# A minibinder at the strand and helix of a GNAT acetyltransferase

Let's begin with the surface our binder covers. The target is a GNAT-family acetyltransferase from Coprococcus, and the site is an exposed strand near its N-terminus, the loop leading into that strand, and a neighboring helix. The binder is a miniprotein of 72 residues. Nobody has measured binding here: every structure and outcome we discuss is a computed prediction.

Here is the target: MKGNTNKFMKIHEITPKDYTDLHRLYCQLEDDWTSDIQDMIRVLEEVKDDPHYHLVGIFDDADKLAGTITLSKCLDLTAKARFYYSLENLVIDENYRQQGYGQALMQYVEDYVRRHNGRYVNLTSSIHRTDAHEFYYRIGFPRNYTVGFKKNVVDD

And here is the starting binder: MDDEVERLTRSMTAEQKDKFIERLEKSIARPGLVVINFKDVGVGPDLSYVFTKEEARDVLAWAKELRAEADQ

The two are predicted to dock like this:
């Protein structure tokens, strides 16, 4: 019996060679789909040298991009002049779901934030995404801890 | 254990092995999976490997073995 016991996941920064696969992942976001890979590339090029953004991918043992997350470094002056990280756009490829990639990516995030002197992570999830909510609770986000408020300020 | 993980661990200096062992022990003691990035101690590319605690304990044992060899 050959085992998947030697299968391992790798996490590293997204680079231009990954952009087509990254766009594929973003197109799988239910409410955040955008139309144009060139718009994605333009924005990524605008922020490529900004140390506040950390865009990473998780890859399988064949180096196929299986998921991604973006970390944004944020200031919290009330937290002993330390930082926290806002988490955005966690996406696991539909063919890779339920295989531990999300858990692995979030473990990486905790380790990254710890190493870079961050105090905590924040994220929001749409109220209807109950499977995502249960995932976050399972990996250690506390229930009933904070309330988030979001208000659109742009006219259609 | 992955051949590249073995190679990277062997490539560390004694000081790098000491840092690696200390950090890995702390990571194993925390809940959850263990993430290892060898560039954090100065070797290899900037990529992170994700291990179960059992796999991470194997890597730790290997690093300690190599560290002990360096004292000969």
């Amino acid at each position: 019996m050959k085992g998947n016991t030697n299968k391992f996941m790798k996490i590293h920064e997204i680079t231009p060679k990954d952009y087509t696969d990254l766009h594929r992942l973003y197109c799988q976001l239910e409410d955040d789909w955008t139309s144009d890979i060139q718009d994605m590339i333009r924005v990524l090029e605008e922020v490529k040298d900004d140390p506040h953004y950390h865009l990473v991918g998780i890859f399988d043992d064949a180096d196929k991009l299986a998921g991604t997350i973006t970390l944004s470094k944020c200031l919290d002056l009330t937290a002993k002049a330390r930082f926290y990280y806002s988490l955005e756009n966690l996406v696991i490829d539909e063919n890779y779901r339920q295989q531990g990639y999300g858990q692995a990516l979030m473990q990486y995030v905790e380790d990254y934030v710890r190493r870079h002197n961050g105090r905590y992570v924040n994220l929001t999830s749409s109220i209807h995404r109950t499977d995502a909510h249960e995932f976050y609770y399972r990996i250690g986000f506390p229930r009933n801890y904070t309330v988030g408020f979001k208000k659109n300020v742009v006219d259609d | 254990m992955d051949d590249e993980v073995e190679r990277l661990t062997r490539s560390m200096t004694a000081e790098q092995k000491d840092k690696f062992i200390e950090r890995l022990e702390k990571s194993i003691a925390r809940p959850g999976l263990v993430v290892i990035n060898f560039k954090d101690v100065g070797v290899g590319p900037d990529l992170s490997y994700v291990f179960t605690k059992e796999e991470a304990r194997d890597v730790l044992a290997w690093a300690k073995e190599l560290r002990a060899e360096a004292d000969q």

The binder's second strand pairs with the target's, its Ser48 and Val50 making backbone hydrogen bonds to target Ile11 and Met9. Between them, binder Tyr49 lies against target Phe8 and Lys10. Binder Leu33 and Val35 rest on the target helix, while binder Arg30 and Asp40 meet that helix's Arg114 and Arg115. We compare each candidate with the best design up to that point, which we call the reference.

## Leu47→Thr

It seems from the model that Leu47→Thr, placed in the starting binder, is favorable to binding. This loop position comes just before the pairing strand. Leucine touches target Lys10 and His12, whereas threonine keeps only Lys10. The contacts don't explain the gain, though a small polar side chain may suit these polar neighbors. This candidate becomes the reference.

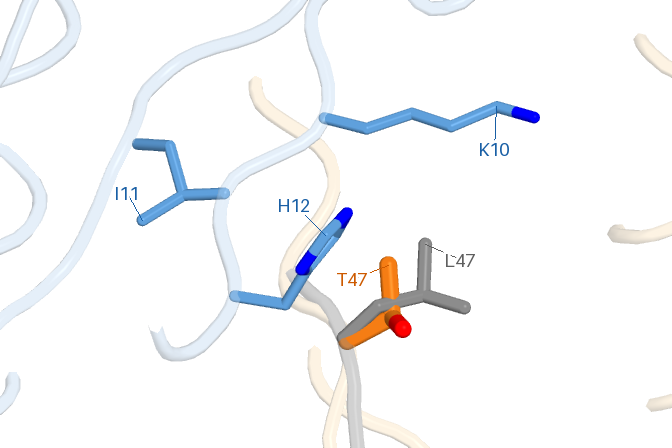
Leu47→Thr beside target Lys10, Ile11 and His12, with the old side chain gray, the new one orange and the target's residues blue. Each close-up shows one of several predicted models, with close polar atoms joined by dashes; a bond that most other predictions lack is treated as absent in the text.

## Asp2→Asn + Asp40→Ala + Glu55→Gln

Asp2→Asn + Asp40→Ala + Glu55→Gln leaves us with a stronger predicted binder. Binder residue 2 stays against target Phe8, and residue 55 remains peripheral. Ala40 gives up the salt bridge to target Arg115, which now meets binder Asn37, and binder Val35 loses target Tyr108. Evidently that salt bridge is dispensable, but we cannot credit any single edit. We carry all three forward.

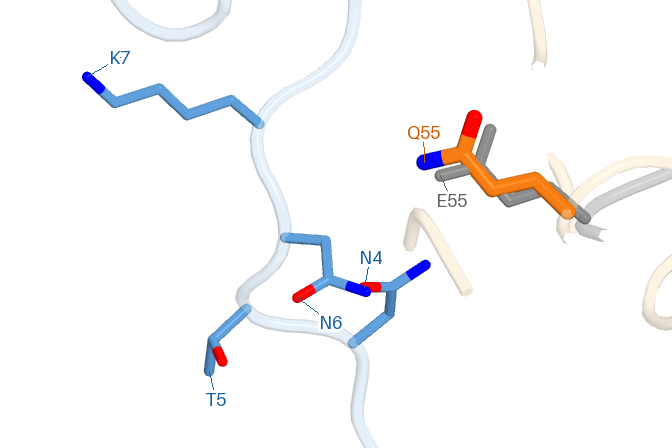
Glu55→Gln near target Asn6 and Lys7.

## Asn2→Asp

The modeled complex suggests that Asn2→Asp does not appreciably change binding. Either side chain lies against target Phe8, and the two are similar in shape, so the charge appears to add little in this setting. The reference keeps Asn2.

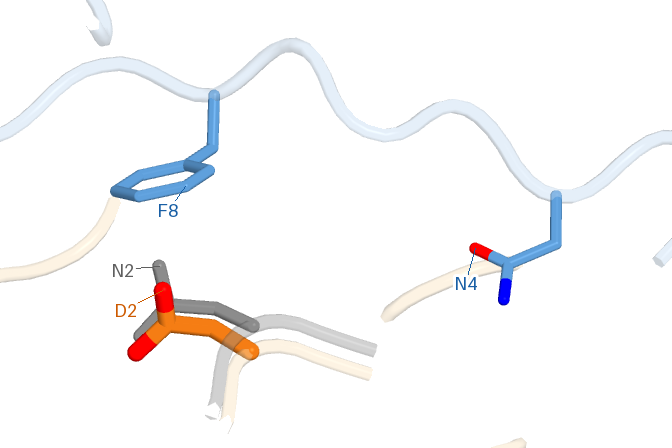
Asn2→Asp with target Asn4 and Phe8.

## Pro31→Gln + Asp46→Phe + Thr47→Tyr

With Pro31→Gln + Asp46→Phe + Thr47→Tyr, affinity is expected to decrease sharply. In the reference, binder Pro31 grazes target Gln107, Asp46 skims target Ile11 and His12, and Thr47 contacts target Lys10. The model cannot place the edited binder reliably, so we have no new contacts to read. Adjacent aromatic rings might crowd the approach to the strand, or losing proline might loosen a loop. We keep none of these edits.

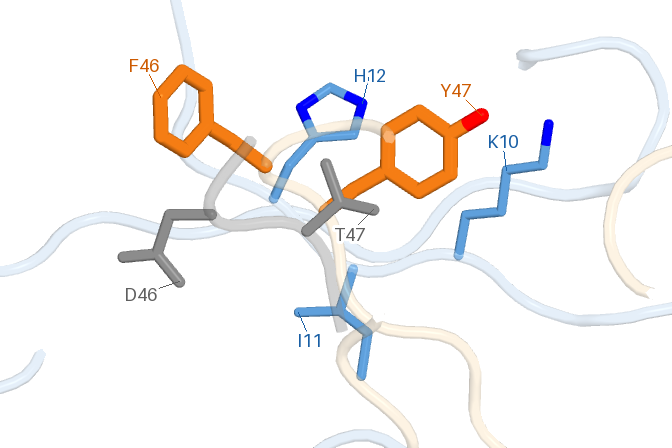
Thr47→Tyr and Asp46→Phe with target Lys10, Ile11 and His12.

## Glu4→Gln + Arg23→Pro + Leu33→Glu

Under Glu4→Gln + Arg23→Pro + Leu33→Glu, predicted affinity goes down. Binder Glu33 keeps the backbone hydrogen bond to target Gln107, but loses leucine's fit against Gln103, Ala104 and Gln107. Neither Gln4 nor Pro23 holds a lasting contact, and binder Asn37 leaves target Arg115. Lost hydrophobic packing is a plausible cause, but so is a proline in the binder's second helix. The reference stands.

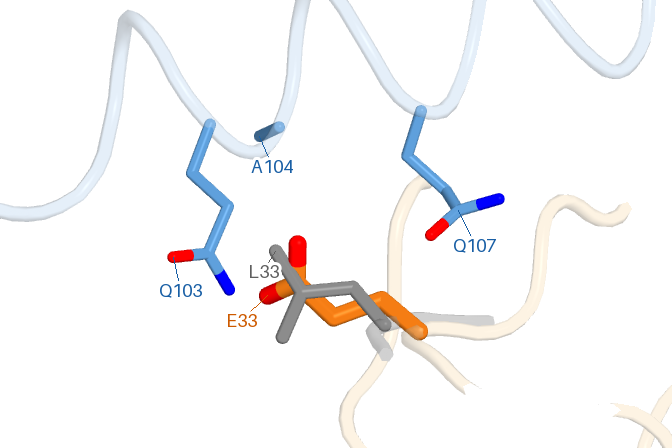
Leu33→Glu facing target Gln103, Ala104 and Gln107.

## Tyr49→Thr

For the Tyr49→Thr mutant, computed binding is diminished. In the reference, this strand tyrosine lies along target Lys10. Threonine contacts target Phe8 instead, and binder Val35 regains target Tyr108. Because the edit comes alone, we can infer that the large ring offers something those contacts don't replace, perhaps a broad face for lysine's hydrocarbon chain. We keep tyrosine.

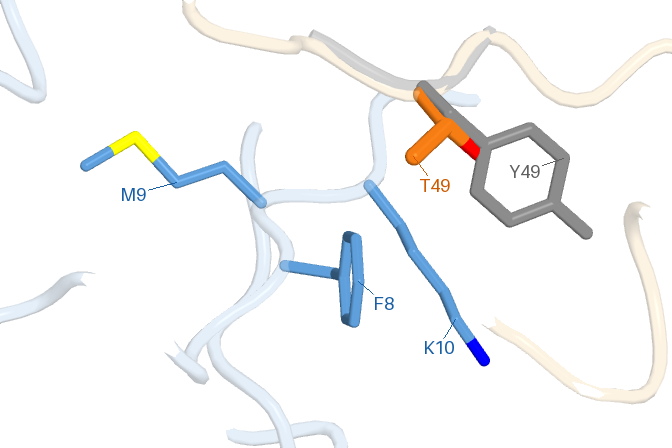
Tyr49→Thr across from target Phe8, Met9 and Lys10.

## Arg30→Lys + Leu33→Met + Tyr49→Asn

Arg30→Lys + Leu33→Met + Tyr49→Asn, placed in the reference, seems highly unfavorable to predicted binding. Binder residue 30 lets go of target Arg114, Met33 retains only target Ala104, and Asn49 merely brushes target Met9 and Lys10. Elsewhere, binder Thr47 gains target His12 while Asn37 loses target Arg115. Contact thins at both helix and strand, so we cannot apportion the loss. We set this candidate aside.

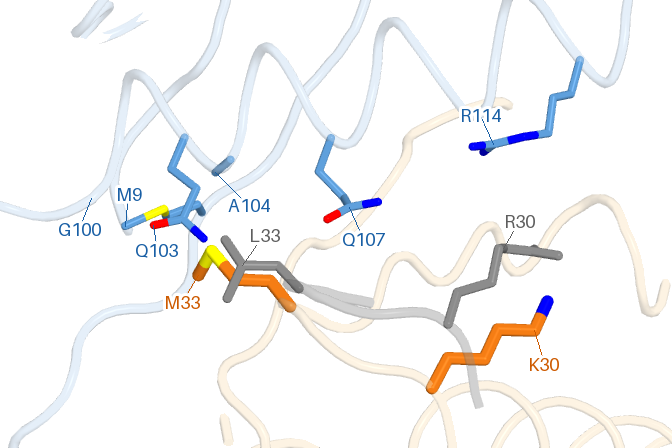
Leu33→Met and Arg30→Lys with target Gln103, Ala104, Gln107 and Arg114.

## Asn37→Tyr + Phe51→Ala + Gln55→Glu

Asn37→Tyr + Phe51→Ala + Gln55→Glu makes for a stronger binder in the model. Binder Tyr37 keeps the loop's contact with target Arg115, and aromatic rings generally pair well with arginine. Binder Thr47 shifts from target Lys10 to His12.

Now notice target Phe8. The binder's bulky Phe51 hardly reaches it, yet Ala51 sits against it, joined by Val5, Glu55 and Val59 from the binder's helices. Perhaps the smaller side chain makes room for the target's ring, although no candidate tests that edit alone. All three edits enter the reference.

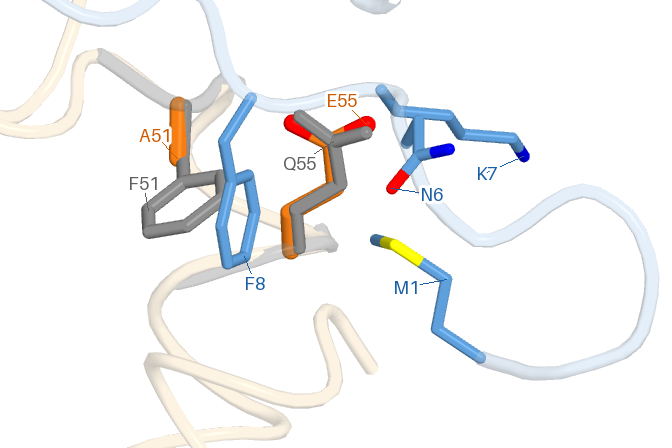
Gln55→Glu and Phe51→Ala near target Asn6, Lys7 and Phe8.

## Arg30→Trp

The modeled complex suggests that Arg30→Trp loosens binding. Binder Arg30 lies against target Arg114 despite their shared positive charge. Tryptophan keeps that contact and removes the repulsion, so the contacts don't account for the result. Arginine may suit the binder's own loop better, and it stays.

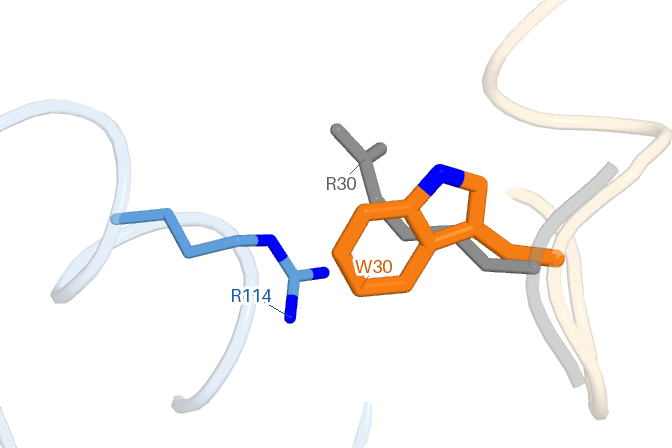
Arg30→Trp next to target Arg114.

## Asn2→Asp, alongside Tyr37, Ala51 and Glu55

With Asn2→Asp in the present reference, affinity is expected to increase. Asparagine touches only target Phe8. Aspartate also reaches target Lys7 and hydrogen-bonds to the Phe8 backbone, while binder Thr47 recovers target Lys10. Remember that this same edit is neutral in the earlier background. The intervening changes around Phe8 may position the carboxylate to accept that bond. We carry Asp2 forward.

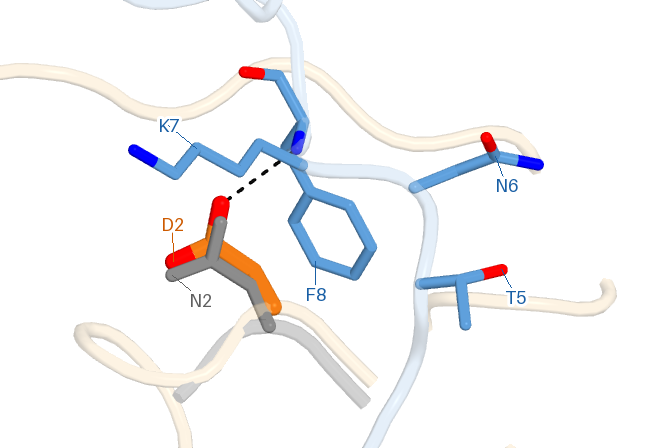
Asn2→Asp along target Thr5, Asn6, Lys7 and Phe8.

## Glu6→Trp + Arg30→Asp + Tyr49→Val

Under Glu6→Trp + Arg30→Asp + Tyr49→Val, computed affinity goes down steeply. Trp6, in the binder's first helix, only grazes target Lys2. Asp30 loses target Arg114 despite their opposite charges, and Val49 keeps target Phe8 but drops Lys10. Binder Asp2 also loses target Lys7, and Glu55 moves from target Phe8 to Asn6. The result fits the single edits at positions 30 and 49, without telling us which matters more. The reference is unchanged.

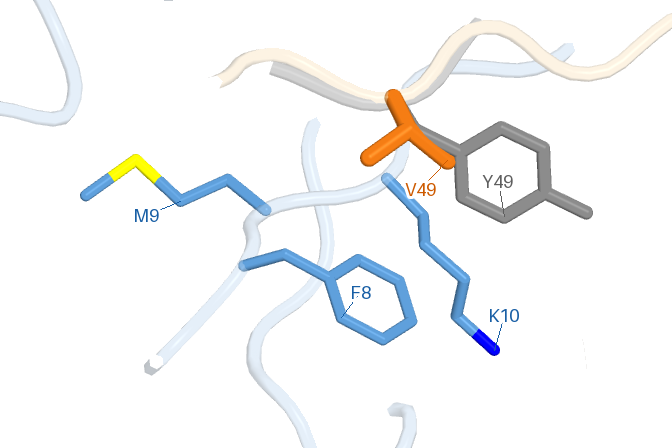
Tyr49→Val opposite target Phe8, Met9 and Lys10.

## Val35→Arg

In the Val35→Arg mutant, predicted binding is greatly diminished. Valine, on the binder's first strand, nestles against target Gln107 and Asp111. Arginine loses that fit and brings positive charge near target Arg115. Farther away, binder Asp2 loses its hydrogen bond, and new contacts, including a salt bridge from binder Glu4 to target Lys10, don't compensate. Size and charge may both contribute. We keep valine.

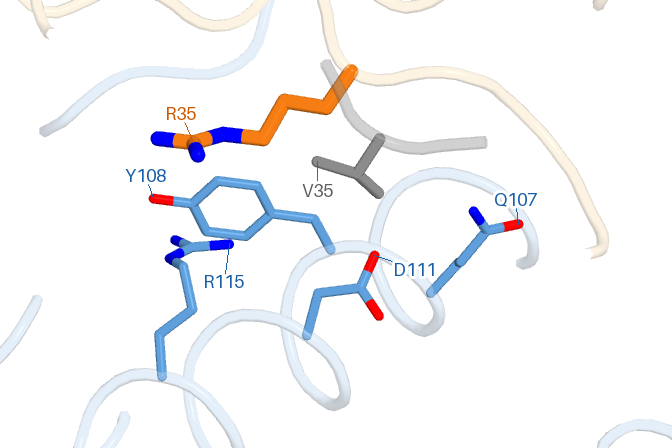
Val35→Arg among target Gln107, Tyr108, Asp111 and Arg115.

## Thr47→Ile

It seems that Thr47→Ile is largely inconsequential for modeled binding. Both side chains touch target Lys10 and His12, so threonine's hydroxyl looks unnecessary. Unlike leucine, both branch at the beta carbon, which suggests that shape matters more here than polarity. Thr47 remains.

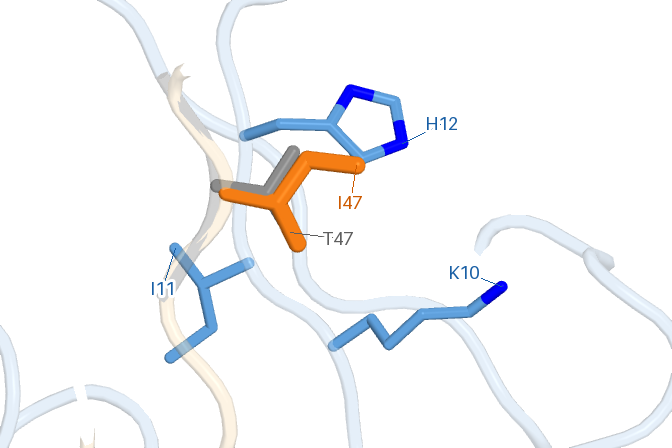
Thr47→Ile beside target Lys10, Ile11 and His12.

## Ser48→Glu

Ser48→Glu leaves us with a much weaker predicted binder. Glutamate preserves the backbone bond to target Ile11 and the contact with target Tyr108, and even adds a salt bridge to target Arg115. These contacts don't explain the drop. One possibility is the cost of fitting a longer, charged side chain between strand and helix. We keep serine.

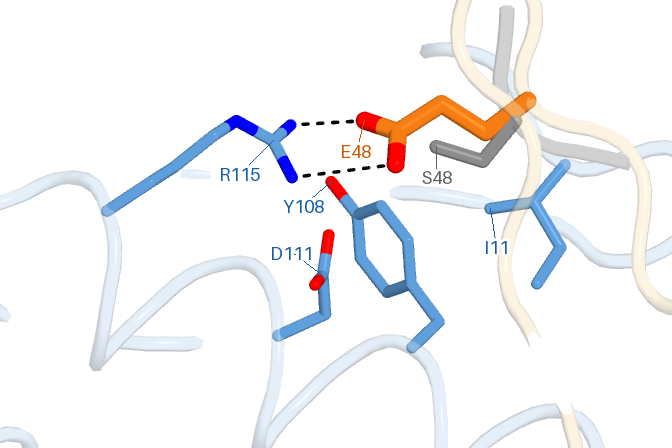
Ser48→Glu with target Ile11, Tyr108, Asp111 and Arg115.

## Leu33→Met

The modeled complex suggests that Leu33→Met leaves binding about where it is. Methionine still covers target Gln103 and Ala104 and keeps the backbone bond to Gln107, though it no longer nestles against that residue. Another hydrophobic side chain apparently serves. This hints that the earlier loss involving Met33 owes more to its companion edits, though the background differs. The reference retains leucine.

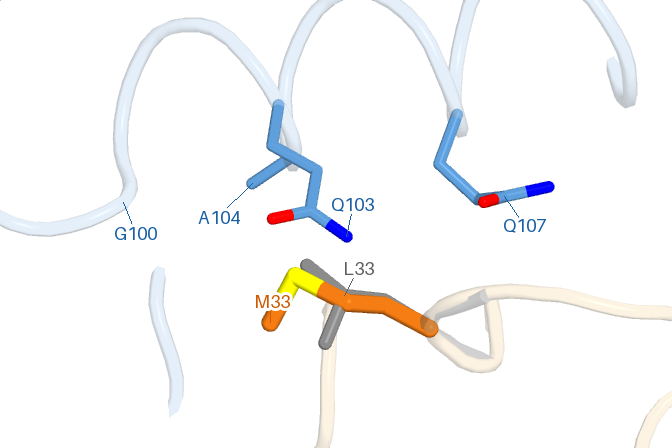
Leu33→Met facing target Gly100, Gln103, Ala104 and Gln107.

## Val35→Glu

With Val35→Glu, affinity is predicted to decrease. Glutamate forms a salt bridge to target Arg115, but gives up target Gln107 and presses against the similarly charged Asp111. Binder Ile36 and Val50 gain contacts, while Asp2 again loses its hydrogen bond. Since either charge does worse than valine, we infer that this position prefers something compact and nonpolar. Val35 stays.

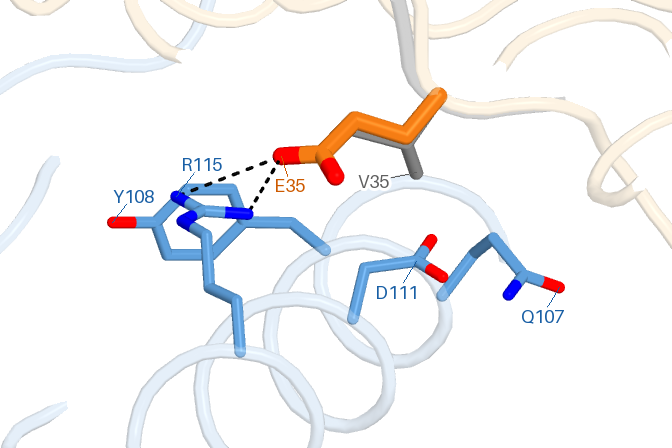
Val35→Glu among target Gln107, Tyr108, Asp111 and Arg115.

## Asn37→Tyr + Asp40→Ala + Leu47→Thr + Phe51→Ala

The best design overall differs from the start by these edits, with positions 2 and 55 back at their starting residues. Its interface is modeled with confidence, and its predicted binding is far better than the start's.

Here is its sequence: MDDEVERLTRSMTAEQKDKFIERLEKSIARPGLVVIYFKAVGVGPDTSYVATKEEARDVLAWAKELRAEADQ

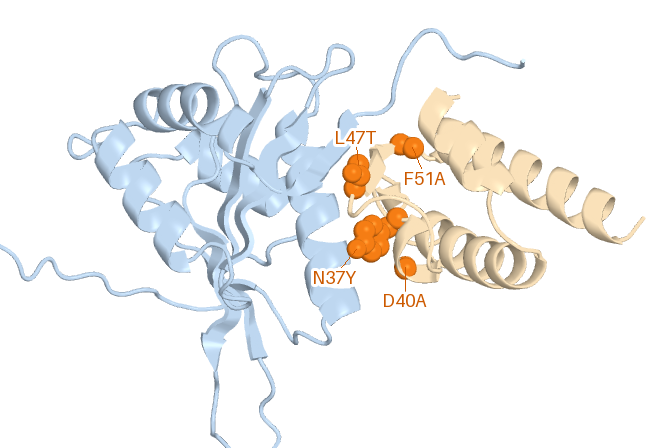
The whole final complex, with the target pale blue, the binder pale orange and side chains that differ from the start as orange spheres.

So what does this target want? The predictions favor a binder that pairs with the exposed strand through residues 48 and 50, with Tyr49 spanning target Phe8 and Lys10. They favor surrounding Phe8 with binder Ala51, Val5, Glu55 and Val59, while Asp2 bonds to its backbone. Along the target helix, they favor leucine or methionine at binder position 33, valine at 35 and arginine at 30. Threonine and isoleucine serve about equally at 47. Binder Tyr37, Ala40 and Ala51 have support only as parts of combined edits.

The predictions disfavor charge at binder position 35, glutamate in place of the small Ser48, tryptophan at 30 and loss of the ring at 49. On this surface, they favor a close fit over an added salt bridge to target Arg115.